The target was a SnoaL-like domain-containing protein from Sphingomonadales, and the binder was an antibody Fv.

Target sequence: MSAEAALRRTAERYALGADRRDKTLWREVLADDVEITGPGFAIVGREANLGSIDHLAHAFKATRHVVHDQDVTVEGDTARGETRSTAEHRMTGPDGRDLLLVWAIRYQDCWRREGESWKFTRRALIVDWEELRPVGDVGGGAA

Starting Fv: VH: QVQLQESGPGLVKPSQTLSLTCSFSGFSLTESTVGVGWIRQPSGKGLEWLAYILWDDSTAYNPSLKSRLTISKDTSKNQVSLKITSVTAADTAVYFCARVVSLNAAYWGQGTLVTVSS VL: DIQMTQSTSSLSASVGDRVTITCRASQRVLSYLAWYQQKPGKAVKLLIYYRSVLLSGVPSRFSGSGSGTDYTLTISSLQQEDFATYFCQQHYVPPFTFGQGTKLEIK

Computed backbone of the complex, before any changes:
């Protein structure tokens, strides 16, 4: 697997870990010293960053992070670049409305190779715009 | 439909533990993203967020009160309790509980006054 | 902690006026901003969450706007029942801090 393909795979596993509430996936893709930043936050360390999965579960009934294009530069055992993503957040408003919050995201990313895998050492989340719109379940939830 | 009511001692002496109970109806703490939070308001002052407890037993506390706070729930009784240890006059306030949904406090109780005085 | 500042503590207005109440966060809160109404002797009411979403049953004369660190609550045509104290709150990261409040008084 090329380094570029491995960098993309790391971003995809990060997205799956967030959406599945899977801290084991995040432990596999985050370096011990990772820093993840965004508007209003900076979280240092792998274990501290696992708390963001709990926040997503408390704030939203479901999320879907989609990885789009990447533009990366690999230099030996390190890499840097930009990953573009769409993050969908499903929530029930306090009044019972079903809403979708959508973020257009650019991640400014850094990776380091650790053994056979590439792990994030930095992700800086930039939200370029957002949408908030009504949403519903397929088939009216008639399970 | 959704209703919350606070109950507390009214008067507490300094250094004692303040115990508050939120009794609620019209919802259950078993639904995803649902919880109960506590907010207080000293006389003539602003609102101060204290703590929440969520359906999955997750809790969060205001760090300015350090380790003096303990929140707990009894899902079968539809009750949430808050304890504040080592109270002082600064803890005199009206205490509110509220239903939290997706971290928003939509429905509040009327509040209960607690006075810390010797 | 994120500090929320409502620079105006008291505002006088007449029925029918357009009123704007402002709130500034010490750092970005990404639209995780709510507005509450408090009247003496009554339960605090949520009006707006996520910057601009009106809670069901809140009159359409209320609106929320803003971005980044600067947010506003607007009442397009003030009614008698709207005289109250209004608080903003960020619900982005704990502790979920409130602004100091803006008291809207009849004059």
């Amino acid at each position: 697997m090329s380094a570029e393909a491995a960098l993309r795979r790391t971003a995809e596993r990060y997205a799956l870990g967030a959406d599945r509430r899977d801290k084991t996936l995040w432990r596999e893709v985050l370096a011990d010293d990772v820093e993840i930043t965004g508007p209003g936050f900076a979280i240092v360390g792998r274990e501290a960053n696992l708390g963001s999965i709990d926040h997503l579960a408390h704030a939203f009934k479901a999320t879907r992070h989609v990885v789009h294009d990447q533009d990366v530069t690999v230099e030996g055992d390190t890499a840097r670049g930009e990953t573009r993503s769409t993050a969908e957040h499903r929530m029930t408003g306090p009044d019972g409305r079903d809403l979708l919050l959508v973020w257009a995201i650019r991640y400014q990313d850094c990776w380091r190779r650790e053994g056979e895998s590439w792990k994030f050492t930095r992700r800086a989340l930039i939200v370029d715009w957002e949408e908030l719109r009504p949403v519903g379940d397929v088939g009216g939830g008639a399970a | 439909q959704v209703q919350l009511q606070e109950s507390g001692p009214g008067l507490v002496k300094p250094s004692q533990t303040l115990s508050l109970t939120c009794s609620f109806s019209g919802f259950s703490l078993t639904e995803s993203t649902v919880g109960v939070g506590w907010i207080r308001q000293p006389s003539g002052k602003g609102l101060e967020w204290l703590a929440y407890i969520l359906w999955d037993d997750s809790t969060a506390y205001n760090p300015s009160l350090k380790s003096r706070l303990t929140i707990s729930k009894d899902t079968s009784k539809n009750q949430v309790s808050l304890k504040i240890t080592s109270v002082t006059a600064a803890d005199t306030a009206v205490y509110f509980c509220a239903r939290v949904v997706s971290l928003n406090a939509a429905y509040w109780g009327q509040g209960t006054l607690v006075t810390v005085s010797s | 902690d994120i500090q929320m500042t409502q620079s105006t503590s008291s505002l006088s207005a007449s029925v029918g006026d357009r009123v704007t109440i402002t709130c500034r966060a010490s750092q970005r809160v990404l639209s995780y901003l709510a507005w509450y109404q408090q009247k003496p002797g009554k339960a605090v009411k949520l009006l707006i969450y996520y910057r601009s979403v009106l809670l069901s049953g809140v009159p359409s004369r209320f609106s929320g706007s803003g971005s980044g660190t600067d947010y506003t609550l607007t009442i397009s045509s003030l009614q008698q029942e709207d005289f109250a104290t209004y608080f903003c709150q960020q619900h982005y990261v704990p502790p979920f801090t409130f602004g100091q409040g803006t008291k809207l008084e009849i004059k």

The site spanned a helix around H58, a largely hydrophobic set of strands including F60, M91, L101 and W103, and loops around P39 and P94. Antibody residues are marked VH or VL, and unmarked residues are the target's. Numbering runs sequentially along each chain, with no antibody scheme. Every structure and every effect on binding here was computed, not measured.

## Step 1: VH Y52T

VH Y52, in CDR-H2, only grazed H58. The way I see it, shrinking it to threonine was a non-event for predicted binding. The threonine made no lasting target contact, and VH L103 lost touch with H58. The ring probably contributed little, and the baseline stayed.

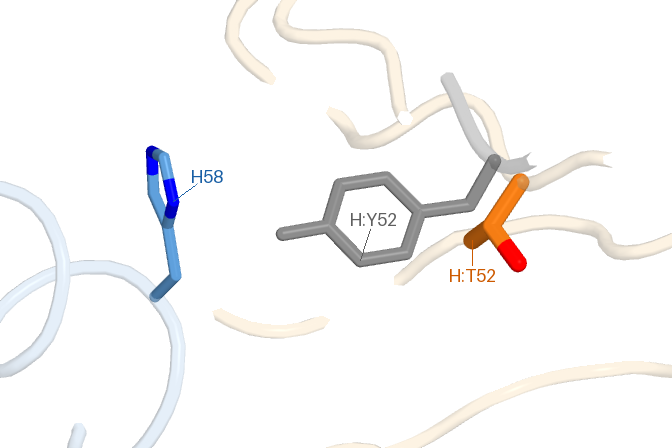
VH Y52T beside H58, with the old side chain gray, the new one orange and target residues blue. In every panel, a dashed line is a polar contact in that particular model; the text counts only contacts that most of the models share.

## Step 2: VL L54S

VL L54, in CDR-L2, hydrogen-bonded to R97 through its backbone. Checked in silico, serine looked like a wash and was not kept. The bond survived, presumably because it needed no particular side chain, though VL L55 lost its packing against P94, as did VL S56 against D95.

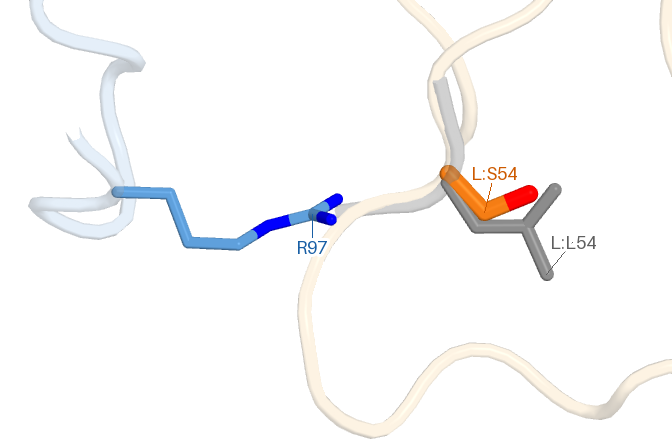
VL L54S beside target R97.

## Step 3: VL S31Q

VL S31, in CDR-L1, lay just within reach of E130. With glutamine there, binding was predicted to persist unchanged, so serine stayed. VH V101 picked up T92, but the longer side chain still only skimmed E130 and apparently added nothing useful.

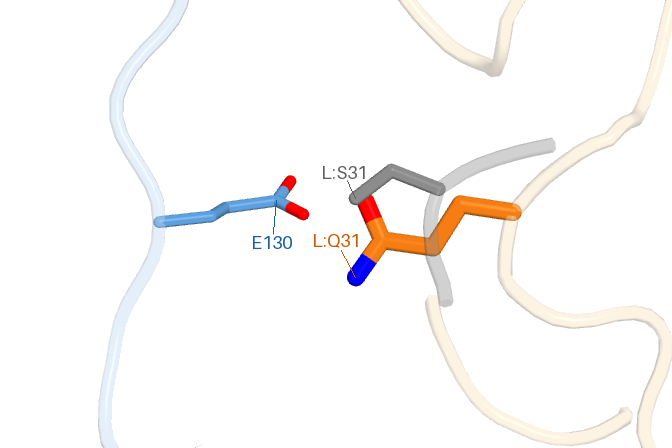
VL S31Q beside target E130.

## Step 4: VH S102H

VH S102, in CDR-H3, hydrogen-bonded to the backbones of A59 and T92. The computed effect of histidine was that binding got neither stronger nor weaker. It kept only the A59 bond but lay against A59, F60, K61, M91 and T92. VL L30 gained V127 and VL Y32 gained L101, while VH V101 lost P94. Gains and losses may have cancelled, and the baseline held.

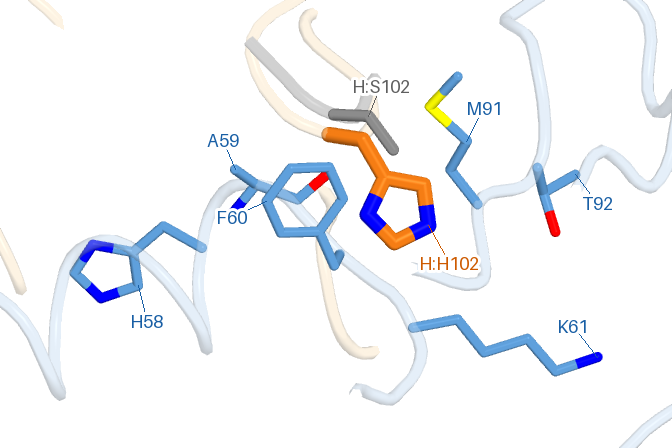
VH S102H among target H58, A59, F60, K61, M91 and T92.

## Step 5: VH S102L

Leucine next replaced the same serine, the partner of the A59 and T92 backbones. If I had to sum up the prediction in a word, it'd be neutral. Both bonds went, and leucine rested against A59, F60, M91 and T92. Hydrophobic contact may have compensated, or the bonds may have been worth little. Serine stayed.

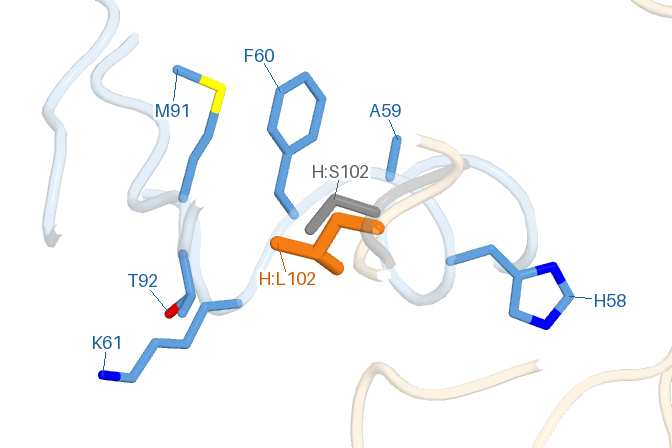
VH S102L among target H58, A59, F60, K61, M91 and T92.

## Step 6: VL L54D

This mutation put a negative charge at VL L54, whose backbone bonded to R97. As I read it, aspartate made no real difference to modelled binding, and it was dropped. The backbone bond remained and VH V101 gained T92, but no salt bridge to R97 formed. As with serine, the main chain seemed to do the work.

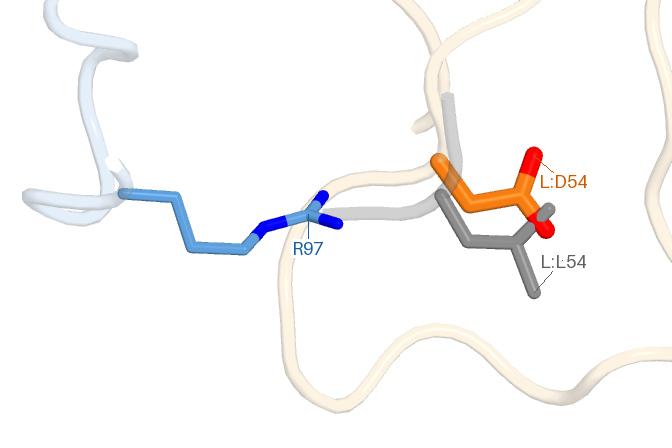
VL L54D beside target R97.

## Step 7: VH S102A

Alanine removed the hydroxyl that linked VH S102 to A59 and T92. In silico, this looked like another wash, leaving the baseline alone. Alanine merely brushed H58, A59 and T92. With no new packing to compensate, the simplest reading of all three substitutions was that the serine's bonds mattered little.

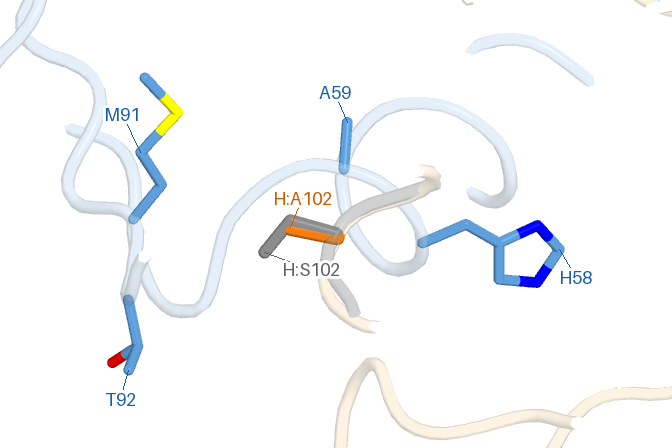
VH S102A near target H58, A59, M91 and T92.

## Step 8: VH L54F

VH L54, in CDR-H2, sat against H58. When phenylalanine was put there, binding was predicted to strengthen, and this became the baseline.

The new ring also met H58, and an aromatic face may have suited the flat imidazole better than a branched chain did. Elsewhere, VH T33 reached F60, VH W55 reached A57 and the VL Y92 backbone bonded to H55, while VH D56 lost its hydrogen bond to H58. Some of the benefit could have come from that wider resettling.

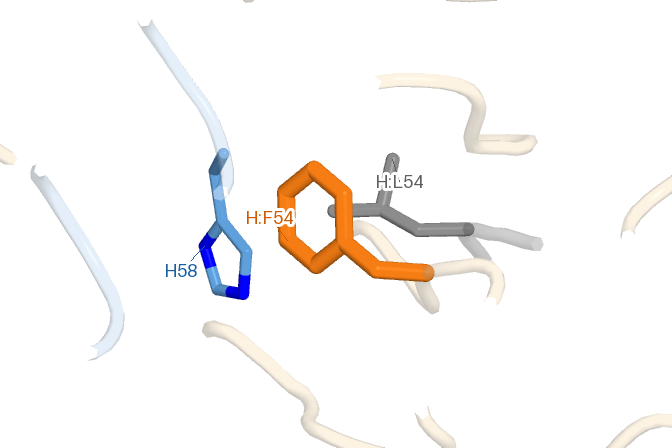
VH L54F beside target H58.

## Step 9: VL Y32F

In the new baseline, VL Y32 of CDR-L1 nestled against F60, L101 and W103. The expected effect of phenylalanine was that binding got stronger, and it was carried forward. It touched the same residues, so the contacts alone did not explain the gain. My guess is that this greasy patch preferred a ring without a hydroxyl, which is costly to bury unless it finds a partner.

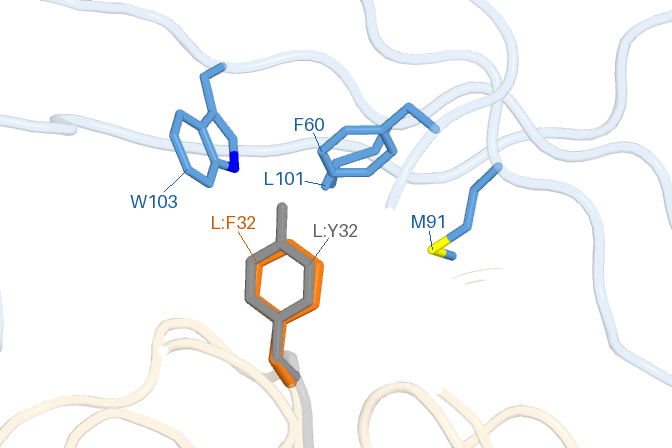
VL Y32F among target F60, M91, L101 and W103.

## Step 10: VH N104I

VH N104, in CDR-H3, leaned on P94. In a word, the prediction for isoleucine was better, and it joined the baseline. It still met P94, whose nonpolar ring plausibly favored a hydrocarbon over an amide. Hydrogen bonds from VH D56 to H58 and from VH R99 to the P94 backbone also returned, and VL Y49 settled against D95.

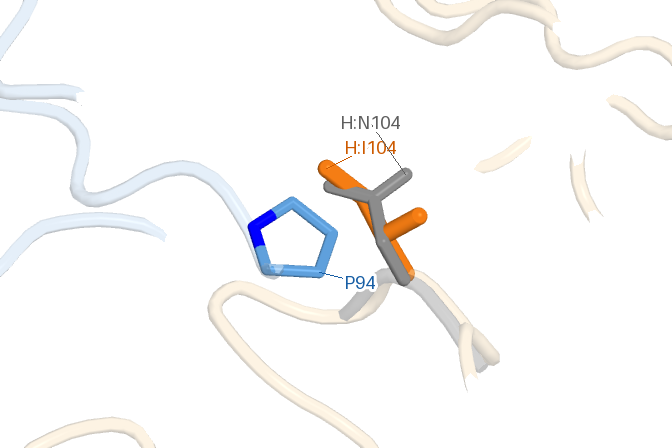
VH N104I beside target P94.

## Step 11: VL Y50F

VL Y50, in CDR-L2, contacted M91, L101 and L132 and hydrogen-bonded to E130. To my eye, phenylalanine was a non-event for computed binding, so tyrosine stayed. The ring kept only M91 and L132, while VH D56 lost its H58 bond and VH V101 lost T92. This hydroxyl had a target partner, which perhaps roughly repaid the cost of burying it.

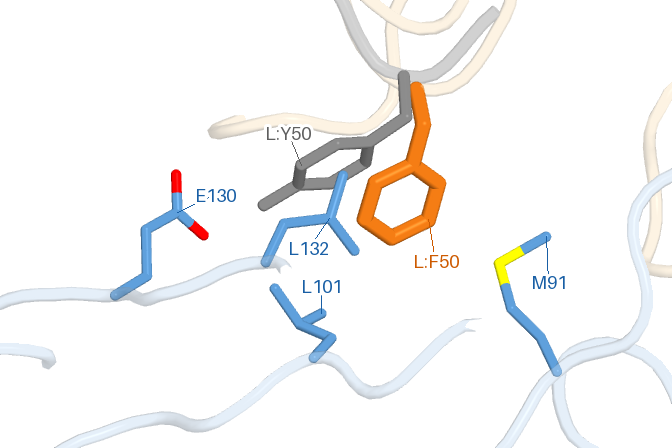
VL Y50F among target M91, L101, E130 and L132.

## Step 12: VL R28V

VL R28, in CDR-L1, rested against P39. Checked computationally, valine came out about even and was not adopted. It preserved the P39 contact, though VL Y49 lost its packing with D95. The position seemed to need neither arginine's length nor its charge.

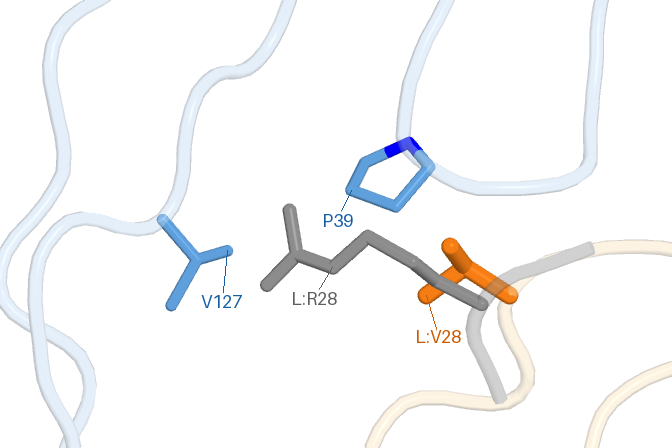
VL R28V near target P39 and V127.

## Step 13: VL L55F

VL L55, in CDR-L2, lay against D95. With phenylalanine in its place, binding was expected to hold steady, and leucine was retained. The ring covered both P94 and D95, but VL V53 lost L99, and the bonds from VH D56 to H58 and VH R99 to P94 disappeared. Those losses may have offset the local gain.

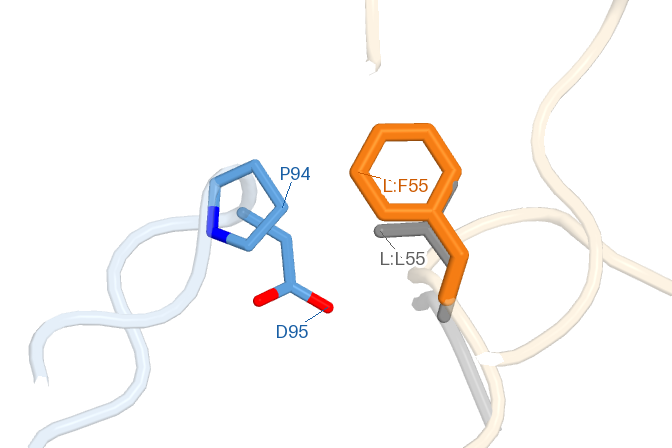
VL L55F beside target P94 and D95.

## Step 14: VL V93I

VL V93, in CDR-L3, made only glancing contact with G40 and H55. The modelled effect of isoleucine was neither stronger nor weaker binding, so the baseline stood. The extra carbon brought F41 within reach, but every contact stayed faint, probably too faint to matter.

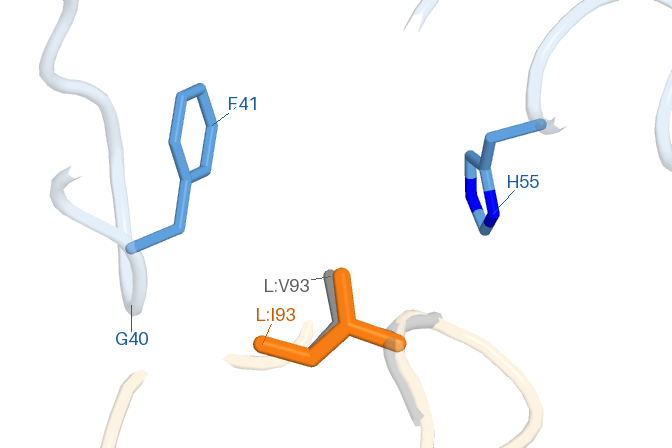
VL V93I near target G40, F41 and H55.

## What the predictions favored

The best design carried VH L54F, VH N104I and VL Y32F. Its predicted binding ranked far above the start's, and its interface was modelled with confidence.

Final Fv: VH: QVQLQESGPGLVKPSQTLSLTCSFSGFSLTESTVGVGWIRQPSGKGLEWLAYIFWDDSTAYNPSLKSRLTISKDTSKNQVSLKITSVTAADTAVYFCARVVSLIAAYWGQGTLVTVSS VL: DIQMTQSTSSLSASVGDRVTITCRASQRVLSFLAWYQQKPGKAVKLLIYYRSVLLSGVPSRFSGSGSGTDYTLTISSLQQEDFATYFCQQHYVPPFTFGQGTKLEIK

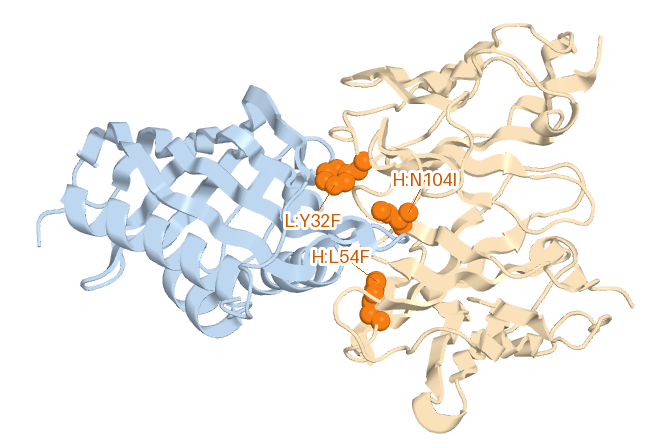
The final complex, with the target pale blue, the binder pale orange and the side chains that differ from the start as orange spheres.

The predictions favored nonpolar side chains at three existing contacts: an aromatic ring at VH 54 against H58, a ring without a hydroxyl at VL 32 against F60, L101 and W103, and an aliphatic group at VH 104 against P94. Polar contacts surrounded these, with VH D56 and VH S58 bonding to H58, VL Y49 and VL S56 bonding to D95, and VL R51 forming a salt bridge with E130. Those polar residues were never mutated, so their individual worth remained untested.

No mutation was predicted to be clearly harmful, so the thing to avoid is mostly wasted effort. Nothing came of changing fringe residues (VH 52, VL 31, VL 93), a side chain whose backbone made the contact (VL 54), or tolerant positions (VH 102, VL 28). Nor did hydrophobicity help everywhere, as VL Y50F and VL L55F showed. For this target, the predictions favored matching the chemistry of side chains already seated on H58, P94 and the F60 patch while keeping the surrounding polar contacts in place.